The site on the periplasmic mercury ion-binding protein from Vibrionaceae offers a binder mostly small side chains to grip: proline, valine, threonine and alanine, along with a leucine, a pair of cysteines and a tyrosine, and lysines along one edge. The problem is to fit a 64-residue helical minibinder against this mixed surface. All structures and outcomes here are computed, and none is an experimental measurement.

Target sequence: MKRLALALFSVVFLNSVSAKEQVVELDIPTMTCPVCPLTIKAALKKVEGVSNVETSLDDKLARVTFDDEITDIASIEKSTAEAGYPSTAKQRNNNE

Starting binder sequence: GNKKMKKEELKKEIKPLIDMARNLGMEELAAAAEAFMEKADDEEDMEEFVETMKKEIMEAMKKS

Computed backbone of the complex, before any changes:
């Protein structure tokens, strides 16, 4: 009885614990025009769980802040691709 | 409400800009604008888009 009650309490507690905001950088080689960042932002803002989008036309880069309990990198990449801007997530500096 | 009506008015402003971009051969700009209209839901973003697109079209006309 006590062990079952402790397990239920722990599960509820864990479900309420973390907004795990993550940041991913997307390389977007087709971001070549001054309006491109705006279209990319609009697409990314439609993804549930995305809380912030920063774009750089000069770097062809989007920095996306998201809740990894609601969405994931694959969904984020899909959103930009559907808007016409295929992207590749960059997790670390790997010679690019 | 009122924000939905203004958003629709801004989208109506973008449509003729798409036509102008295509007439100038600016297909990338036209495609970006069509995608923007489909995804956009923020009035400030729409205002910024309209202003930026107008600048792009004006610069292209100056170069010709």
């Amino acid at each position: 009885m006590k062990r079952l009650a402790l397990a239920l309490f722990s599960v509820v507690f864990l479900n309420s614990v973390s907004a795990k905001e993550q940041v991913v950088e997307l390389d977007i080689p087709t971001m070549t025009c001054p309006v491109c960042p705006l279209t990319i932002k609009a697409a990314l803002k439609k993804v549930e769980g995305v809380s912030n989008v920063e774009t750089s036309l000069d770097d062809k880069l989007a920095r996306v802040t998201f809740d990894d309990e609601i969405t994931d990198i694959a969904s984020i990449e899909k959103s930009t691709a559907e808007a016409g801007y295929p992207s590749t997530a960059k997790q670390r500096n790997n010679n690019e | 409400g009122n924000k939905k009506m203004k958003k629709e008015e801004l989208k109506k402003e973008i449509k003729p800009l798409i036509d102008m971009a295509r007439n100038l051969g600016m297909e990338e700009l036209a495609a970006a604008a069509e995608a923007f209209m489909e995804k956009a839901d923020d009035e400030e973003d729409m205002e910024e888009f309209v202003e930026t697109m107008k600048k792009e079209i004006m610069e292209a006309m100056k170069k010709s």

The binder starts with helices 2 and 3 facing the site, its Phe36 lying against target Leu38, Thr39 and Ala42. Each trial edits the parent sequence, meaning the best design so far, and is compared with it. Residues belong to the binder unless marked as the target's.

Trial 1 changes alanine 35 to valine and threonine 52 to isoleucine, and comes out ahead in the prediction. On helix 2, Val35 keeps alanine's contact with target Ala83 and also reaches target Thr39. On helix 3, Ile52 covers target Pro34 and Val35 as threonine does, but without a hydroxyl. Asp45 gains contact with target Leu38 and a salt bridge to target Lys41. Fuller nonpolar packing probably helps, though neither edit is isolated. Both enter the parent sequence.

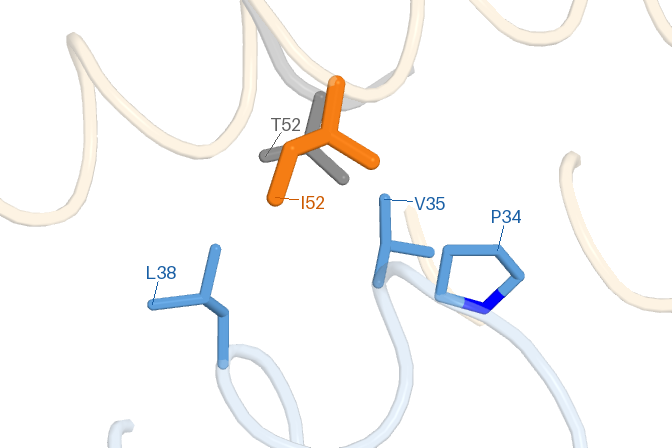
Threonine 52 to isoleucine beside target Pro34, Val35 and Leu38, with the old side chain gray, the new one orange and target residues blue. Dashes in these pictures mark polar contacts in a single prediction; only those that persist from model to model count as bonds in the text.

Trial 2, valine 35 to tyrosine, phenylalanine 49 to asparagine and methionine 53 to serine, scores far below the parent sequence. The binder can no longer be placed reliably. Phe49 on helix 3 ordinarily covers target Val35 and Leu38, and Met53 grazes that valine, so small polar replacements plausibly strip away hydrophobic cover. Tyrosine may also be too large for its spot.

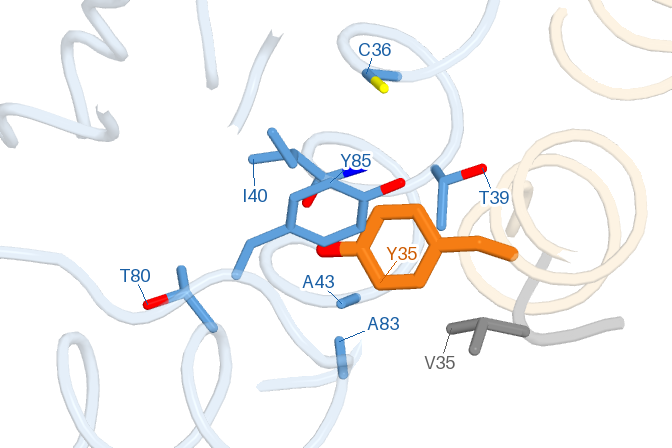
Valine 35 to tyrosine, laid onto the parent's pose, near target Thr39, Ala43, Ala83 and Tyr85.

Trial 3 changes phenylalanine 36 to serine, aspartate 41 to glutamate and methionine 53 to arginine. It falls far behind, with no dependable docking arrangement. Serine could hardly span the three target residues beneath the Phe36 ring, and arginine brings charge near target Val35. The loop residue Asp41 has no steady partner, making its edit a less likely cause.

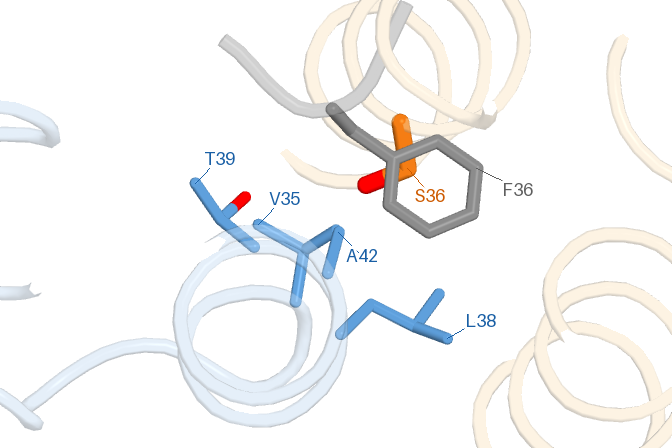
Phenylalanine 36 to serine, with target Val35, Leu38, Thr39 and Ala42.

Trial 4 combines leucine 29 to phenylalanine, aspartate 41 to tyrosine, aspartate 45 to phenylalanine and isoleucine 52 to methionine, and lands far below the parent sequence. The placement is too uncertain to read new contacts. Phenylalanine cannot keep the salt bridges from Asp45 to target Lys41 and Lys45, and a ring at position 29 may crowd target Val35.

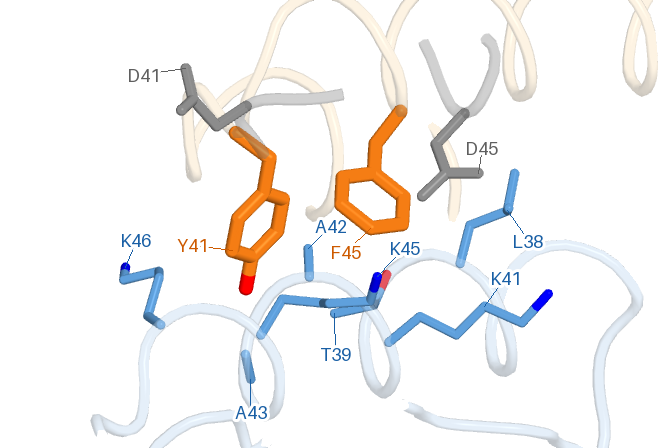
Aspartate 45 to phenylalanine and aspartate 41 to tyrosine, near target Leu38, Lys41, Lys45 and Lys46.

In trial 5, valine 35 to alanine, lysine 39 to threonine, alanine 40 to glutamate and glutamate 56 to methionine leave the design far behind. Position 35 loses target Thr39, position 40 stops brushing target Ala42, and Asp45 leaves target Leu38. Yet Thr39 keeps lysine's partners, Met56 adds target Val35, and Asp41 pairs with target Lys45. Thinner packing may contribute, but the contacts do not explain so large a drop.

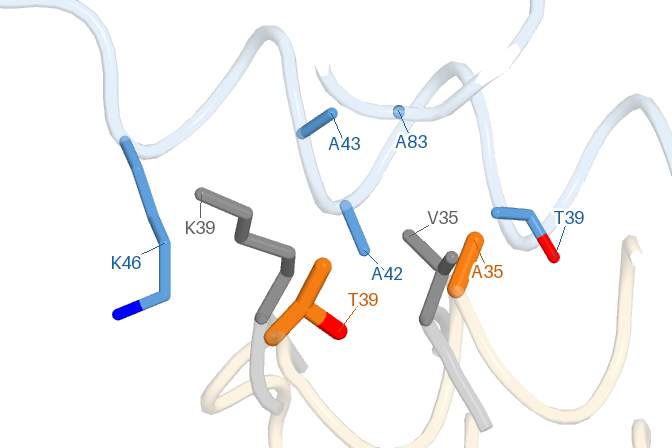
Lysine 39 to threonine and valine 35 to alanine, facing target Thr39, Ala42, Ala43, Lys46 and Ala83.

Trial 6 makes alanine 32 to glutamate, phenylalanine 36 to aspartate and lysine 39 to leucine its edits, and scores far below the parent sequence. No convincing complex emerges. Ala32 sits close enough to target Thr39 for a backbone hydrogen bond, and Phe36 covers largely nonpolar surface. Carboxylates at these helix 2 positions would probably shed water with little compensation.

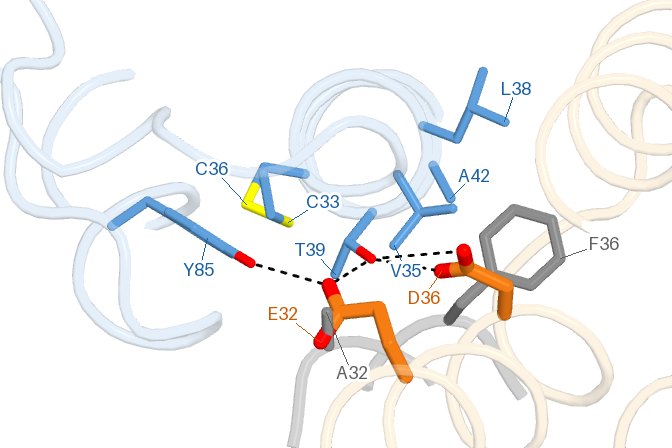
Alanine 32 to glutamate and phenylalanine 36 to aspartate, with target Cys36, Leu38, Thr39 and Ala42.

Trial 7, valine 35 to tryptophan with isoleucine 52 to phenylalanine, comes out far behind. Both rings touch more: Trp35 adds target Ala42, Ala43 and Lys46, and Phe52 adds target Leu38. However, Ala32 loses its hydrogen bond, and Lys39 loses both target alanines. The added bulk appears to displace existing interactions, so a wider reach need not mean a better fit.

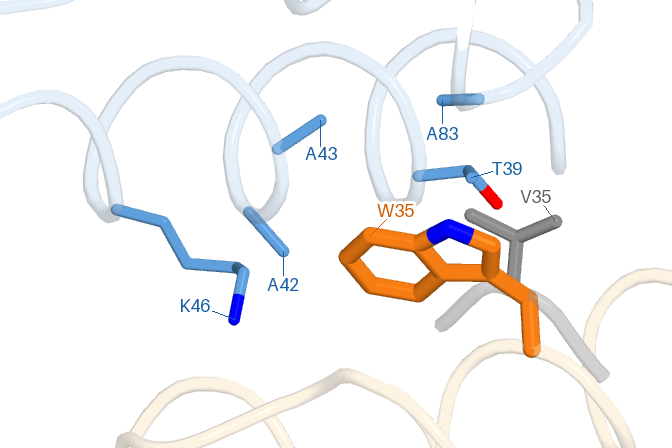
Valine 35 to tryptophan among target Thr39, Ala42, Ala43, Lys46 and Ala83.

Trial 8 changes alanine 32 to isoleucine, phenylalanine 49 to isoleucine, methionine 53 to valine and glutamate 56 to isoleucine. The prediction puts it far behind and leaves its position unresolved. Hydrophobicity alone seems insufficient: isoleucine may not fit the close approach to target Thr39, and three more beta-branched residues may weaken helix 3.

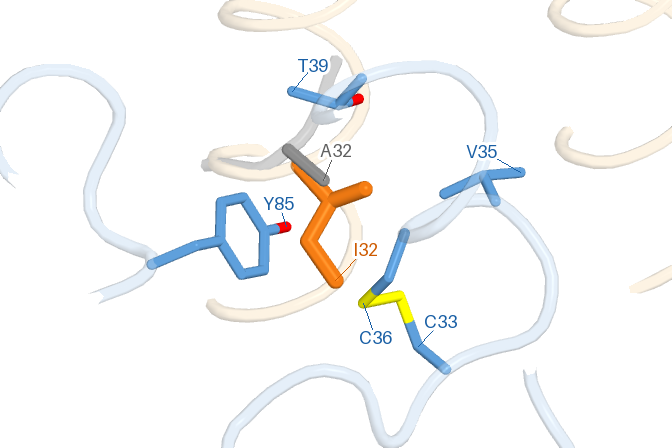
Alanine 32 to isoleucine, laid onto the parent's pose, near target Cys33, Cys36, Thr39 and Tyr85.

With aspartate 41 to isoleucine, glutamate 48 to serine and glutamate 56 to histidine, trial 9 scores below the parent sequence. Glu48 rests against target Leu38, which the shorter serine only grazes. His56 retains target Pro34, while Ile41 merely brushes target Lys45 and Lys46. Reduced cover of the leucine and less negative charge facing a lysine-bearing site are both plausible costs.

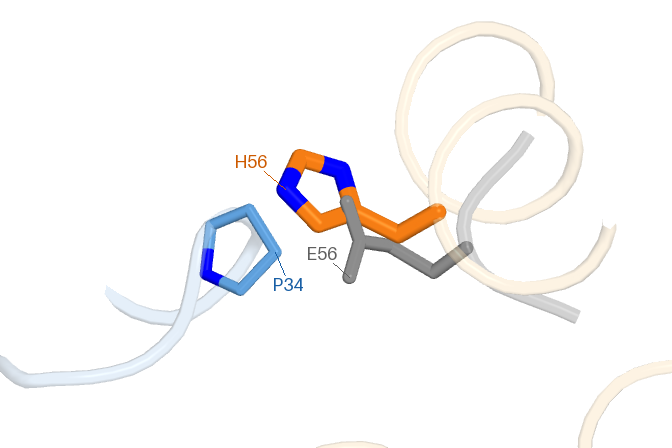
Glutamate 56 to histidine beside target Pro34.

Trial 10 changes lysine 4 to serine, glutamate 9 to alanine, proline 16 to glutamate and alanine 40 to glycine, and finishes about level. The three helix 1 positions have no lasting target contact before or after, and Gly40 skims target Ala42 as alanine does. Phe36 loses target Thr39 without evident cost. The edits are not carried forward.

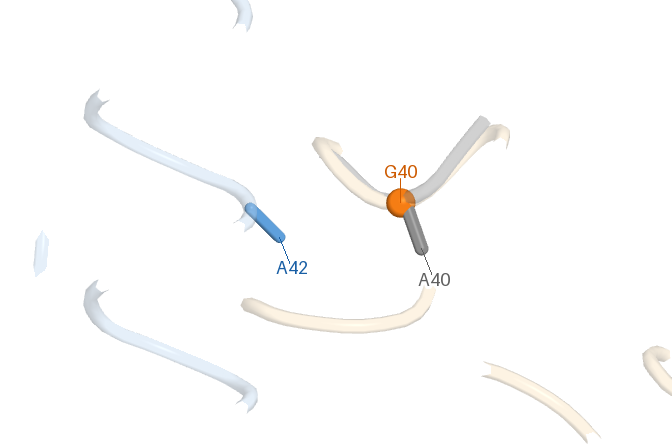
Alanine 40 to glycine beside target Ala42.

Trial 11, glutamate 28 to serine, glutamate 48 to tryptophan and isoleucine 52 to lysine, drops far below the parent sequence. Without a trustworthy complex, only the old contacts offer clues. Lysine puts charge where Ile52 meets target Pro34 and Val35, serine may not reach Glu28's hydrogen-bond partner, target Thr32, and tryptophan may crowd target Leu38.

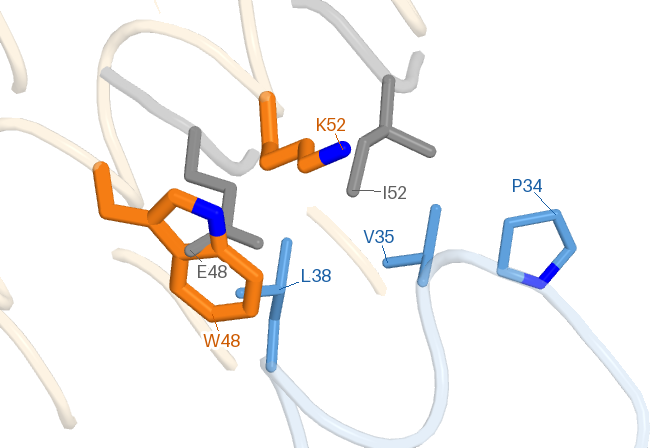
Isoleucine 52 to lysine and glutamate 48 to tryptophan, with target Pro34, Val35 and Leu38.

Trial 12 brings phenylalanine 36 to arginine, phenylalanine 49 to tyrosine and glutamate 56 to glutamine, and comes out far behind. The binder finds no settled position. Both phenylalanines contact target Leu38 in the parent sequence, so a charge and a hydroxyl probably suit this nonpolar center poorly.

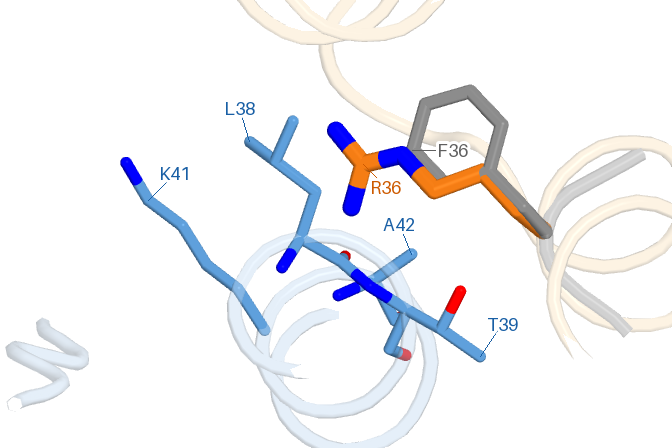
Phenylalanine 36 to arginine, laid onto the parent's pose, with target Leu38, Thr39, Lys41 and Ala42.

In trial 13, glutamate 28 to alanine, phenylalanine 36 to tryptophan and glutamate 56 to aspartate score far below the parent sequence. Docking is again uncertain. Tryptophan remains aromatic but may be too broad, alanine gives up the side chain that bonds to target Thr32, and aspartate has less reach toward target Pro34.

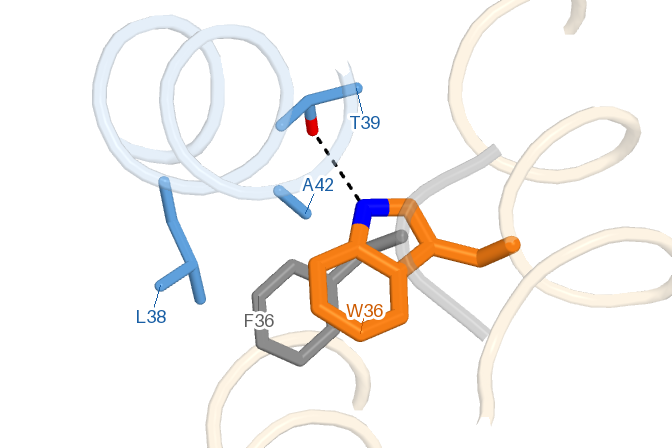
Phenylalanine 36 to tryptophan against target Leu38, Thr39 and Ala42.

Trial 14 pairs alanine 32 to tyrosine with glutamate 56 to tryptophan, and ends far behind in the prediction. Tyr32 contacts target Cys33, Cys36 and Tyr85 in place of the backbone hydrogen bond to target Thr39. Trp56 simply keeps target Pro34. The tyrosine may prop helix 2 away from its close approach.

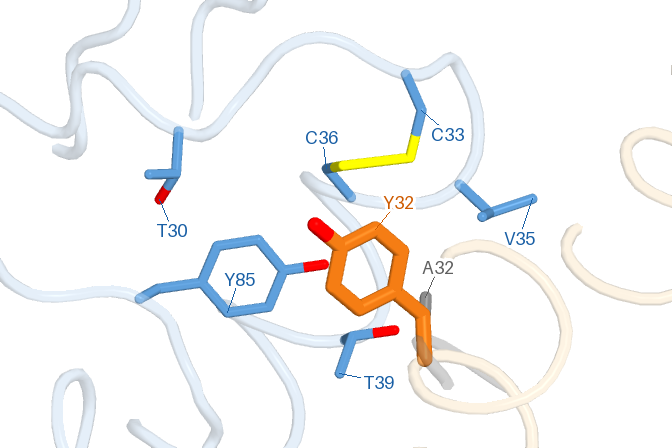
Alanine 32 to tyrosine near target Cys33, Cys36, Thr39 and Tyr85.

Trial 15 changes lysine 15 to arginine, leucine 29 to methionine, phenylalanine 49 to methionine and methionine 58 to alanine, and scores above the parent sequence. Met29 keeps target Val35, and Met49 keeps target Val35 and Leu38, while positions 15 and 58 stay off the interface. Lys39 gains target Ala83, and Asp45 loses its bridge to target Lys41. Flexible methionines may mold better around the target's branched side chains, though their share is not isolated. All four edits join the parent sequence.

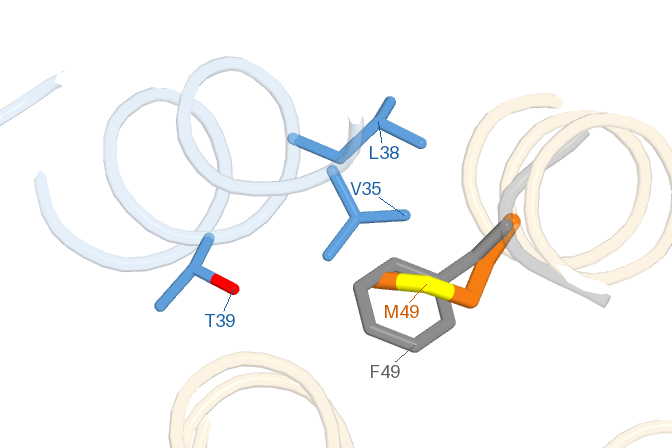
Phenylalanine 49 to methionine, with target Val35, Leu38 and Thr39.

Trial 16, methionine 29 to leucine, valine 35 to alanine, lysine 39 to alanine and isoleucine 52 to threonine, comes out behind. Positions 29 and 52 keep their partners, but Ala35 loses target Thr39, Ala39 loses target Ala43 and Ala83, and Asp45 leaves target Leu38. The shorter side chains seem to leave this surface underfilled.

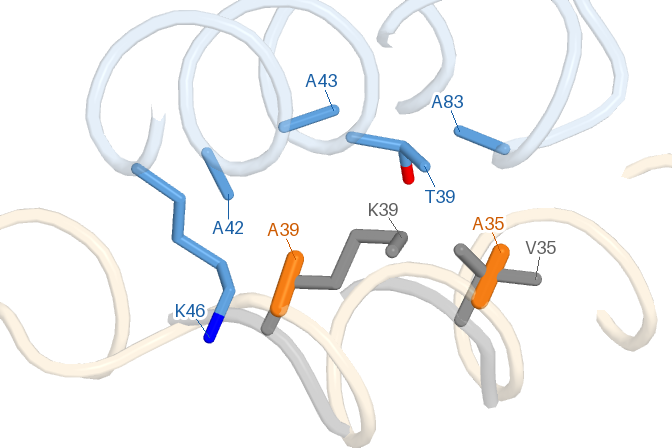
Lysine 39 to alanine and valine 35 to alanine, facing target Thr39, Ala42, Ala43, Lys46 and Ala83.

Trial 17 changes methionine 37 to leucine and alanine 58 to glutamate, and roughly ties with the parent sequence. Neither position holds a target contact in either version, which fits the result. The parent sequence stays as it is.

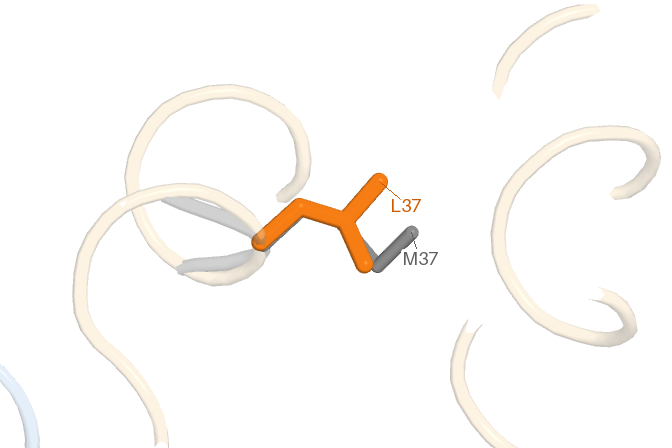
Methionine 37 to leucine, with no target residue close enough to draw.

Trial 18, glutamate 28 to tyrosine with phenylalanine 36 to isoleucine, falls far behind. Glu28 hydrogen-bonds to target Thr32 and lies against target Cys33, whereas tyrosine only skims the threonine. Ile36 keeps target Leu38 and Thr39 but misses target Ala42, and Asp45 loses target Leu38. New polar contacts from Lys39 and Asp41 to target Lys46 apparently fail to compensate.

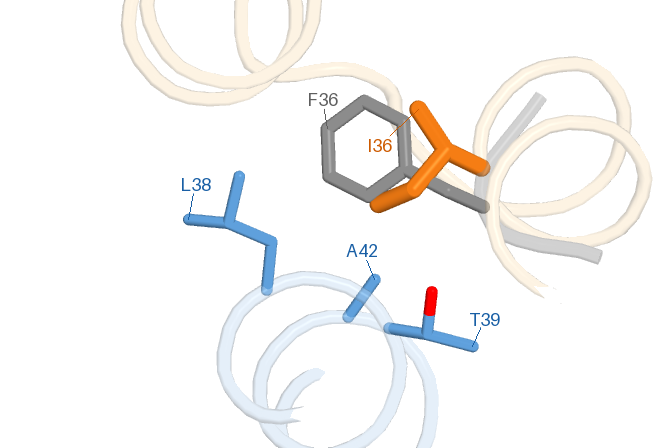
Phenylalanine 36 to isoleucine against target Leu38, Thr39 and Ala42.

Trial 19 changes lysine 4 to glutamate, lysine 11 to arginine and lysine 55 to arginine, and comes out ahead in the prediction. The helix 1 positions still lack steady target partners, and Arg55 on helix 3 gains only a glancing touch on target Pro34, so the contacts do not explain the gain. All three edits are kept.

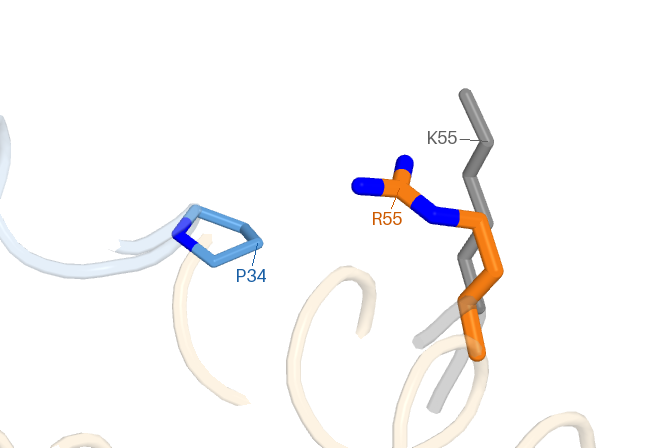
Lysine 55 to arginine near target Pro34.

The best design carries the edits of trials 1, 15 and 19. It scores far above the starting design, and its interface is predicted with confidence.

Final binder sequence: GNKEMKKEELRKEIRPLIDMARNLGMEEMAAAAEVFMEKADDEEDMEEMVEIMKREIAEAMKKS

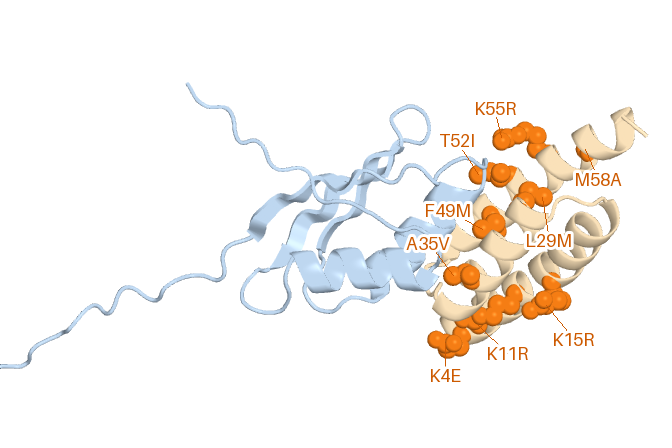
The final complex, with the target pale blue, the binder pale orange and side chains that differ from the start as orange spheres.

The predictions favor a closely fitted, mostly nonpolar face on helices 2 and 3. On helix 2, that means phenylalanine at 36 across target Leu38, Thr39 and Ala42, a small alanine at 32 allowing the backbone hydrogen bond, and a compact valine at 35 against target Thr39 and Ala83. A long lysine at 39 extends the cover over the target's alanines. Around target Pro34, Val35 and Leu38, the favored set is methionine at 29 and 49 with isoleucine at 52.

At the rim, the predictions favor acidic side chains: Glu28 bonding to target Thr32, Asp42 and Asp45 pairing with target Lys45, and Glu48 and Glu56 lying along target Leu38 and Pro34, respectively. They disfavor designs that replace Phe36, enlarge Ala32, put aromatic rings at 35 or 52, bring charge into the nonpolar center or trim the side chains covering it. Because every trial combines edits, these preferences are inferred from patterns across designs.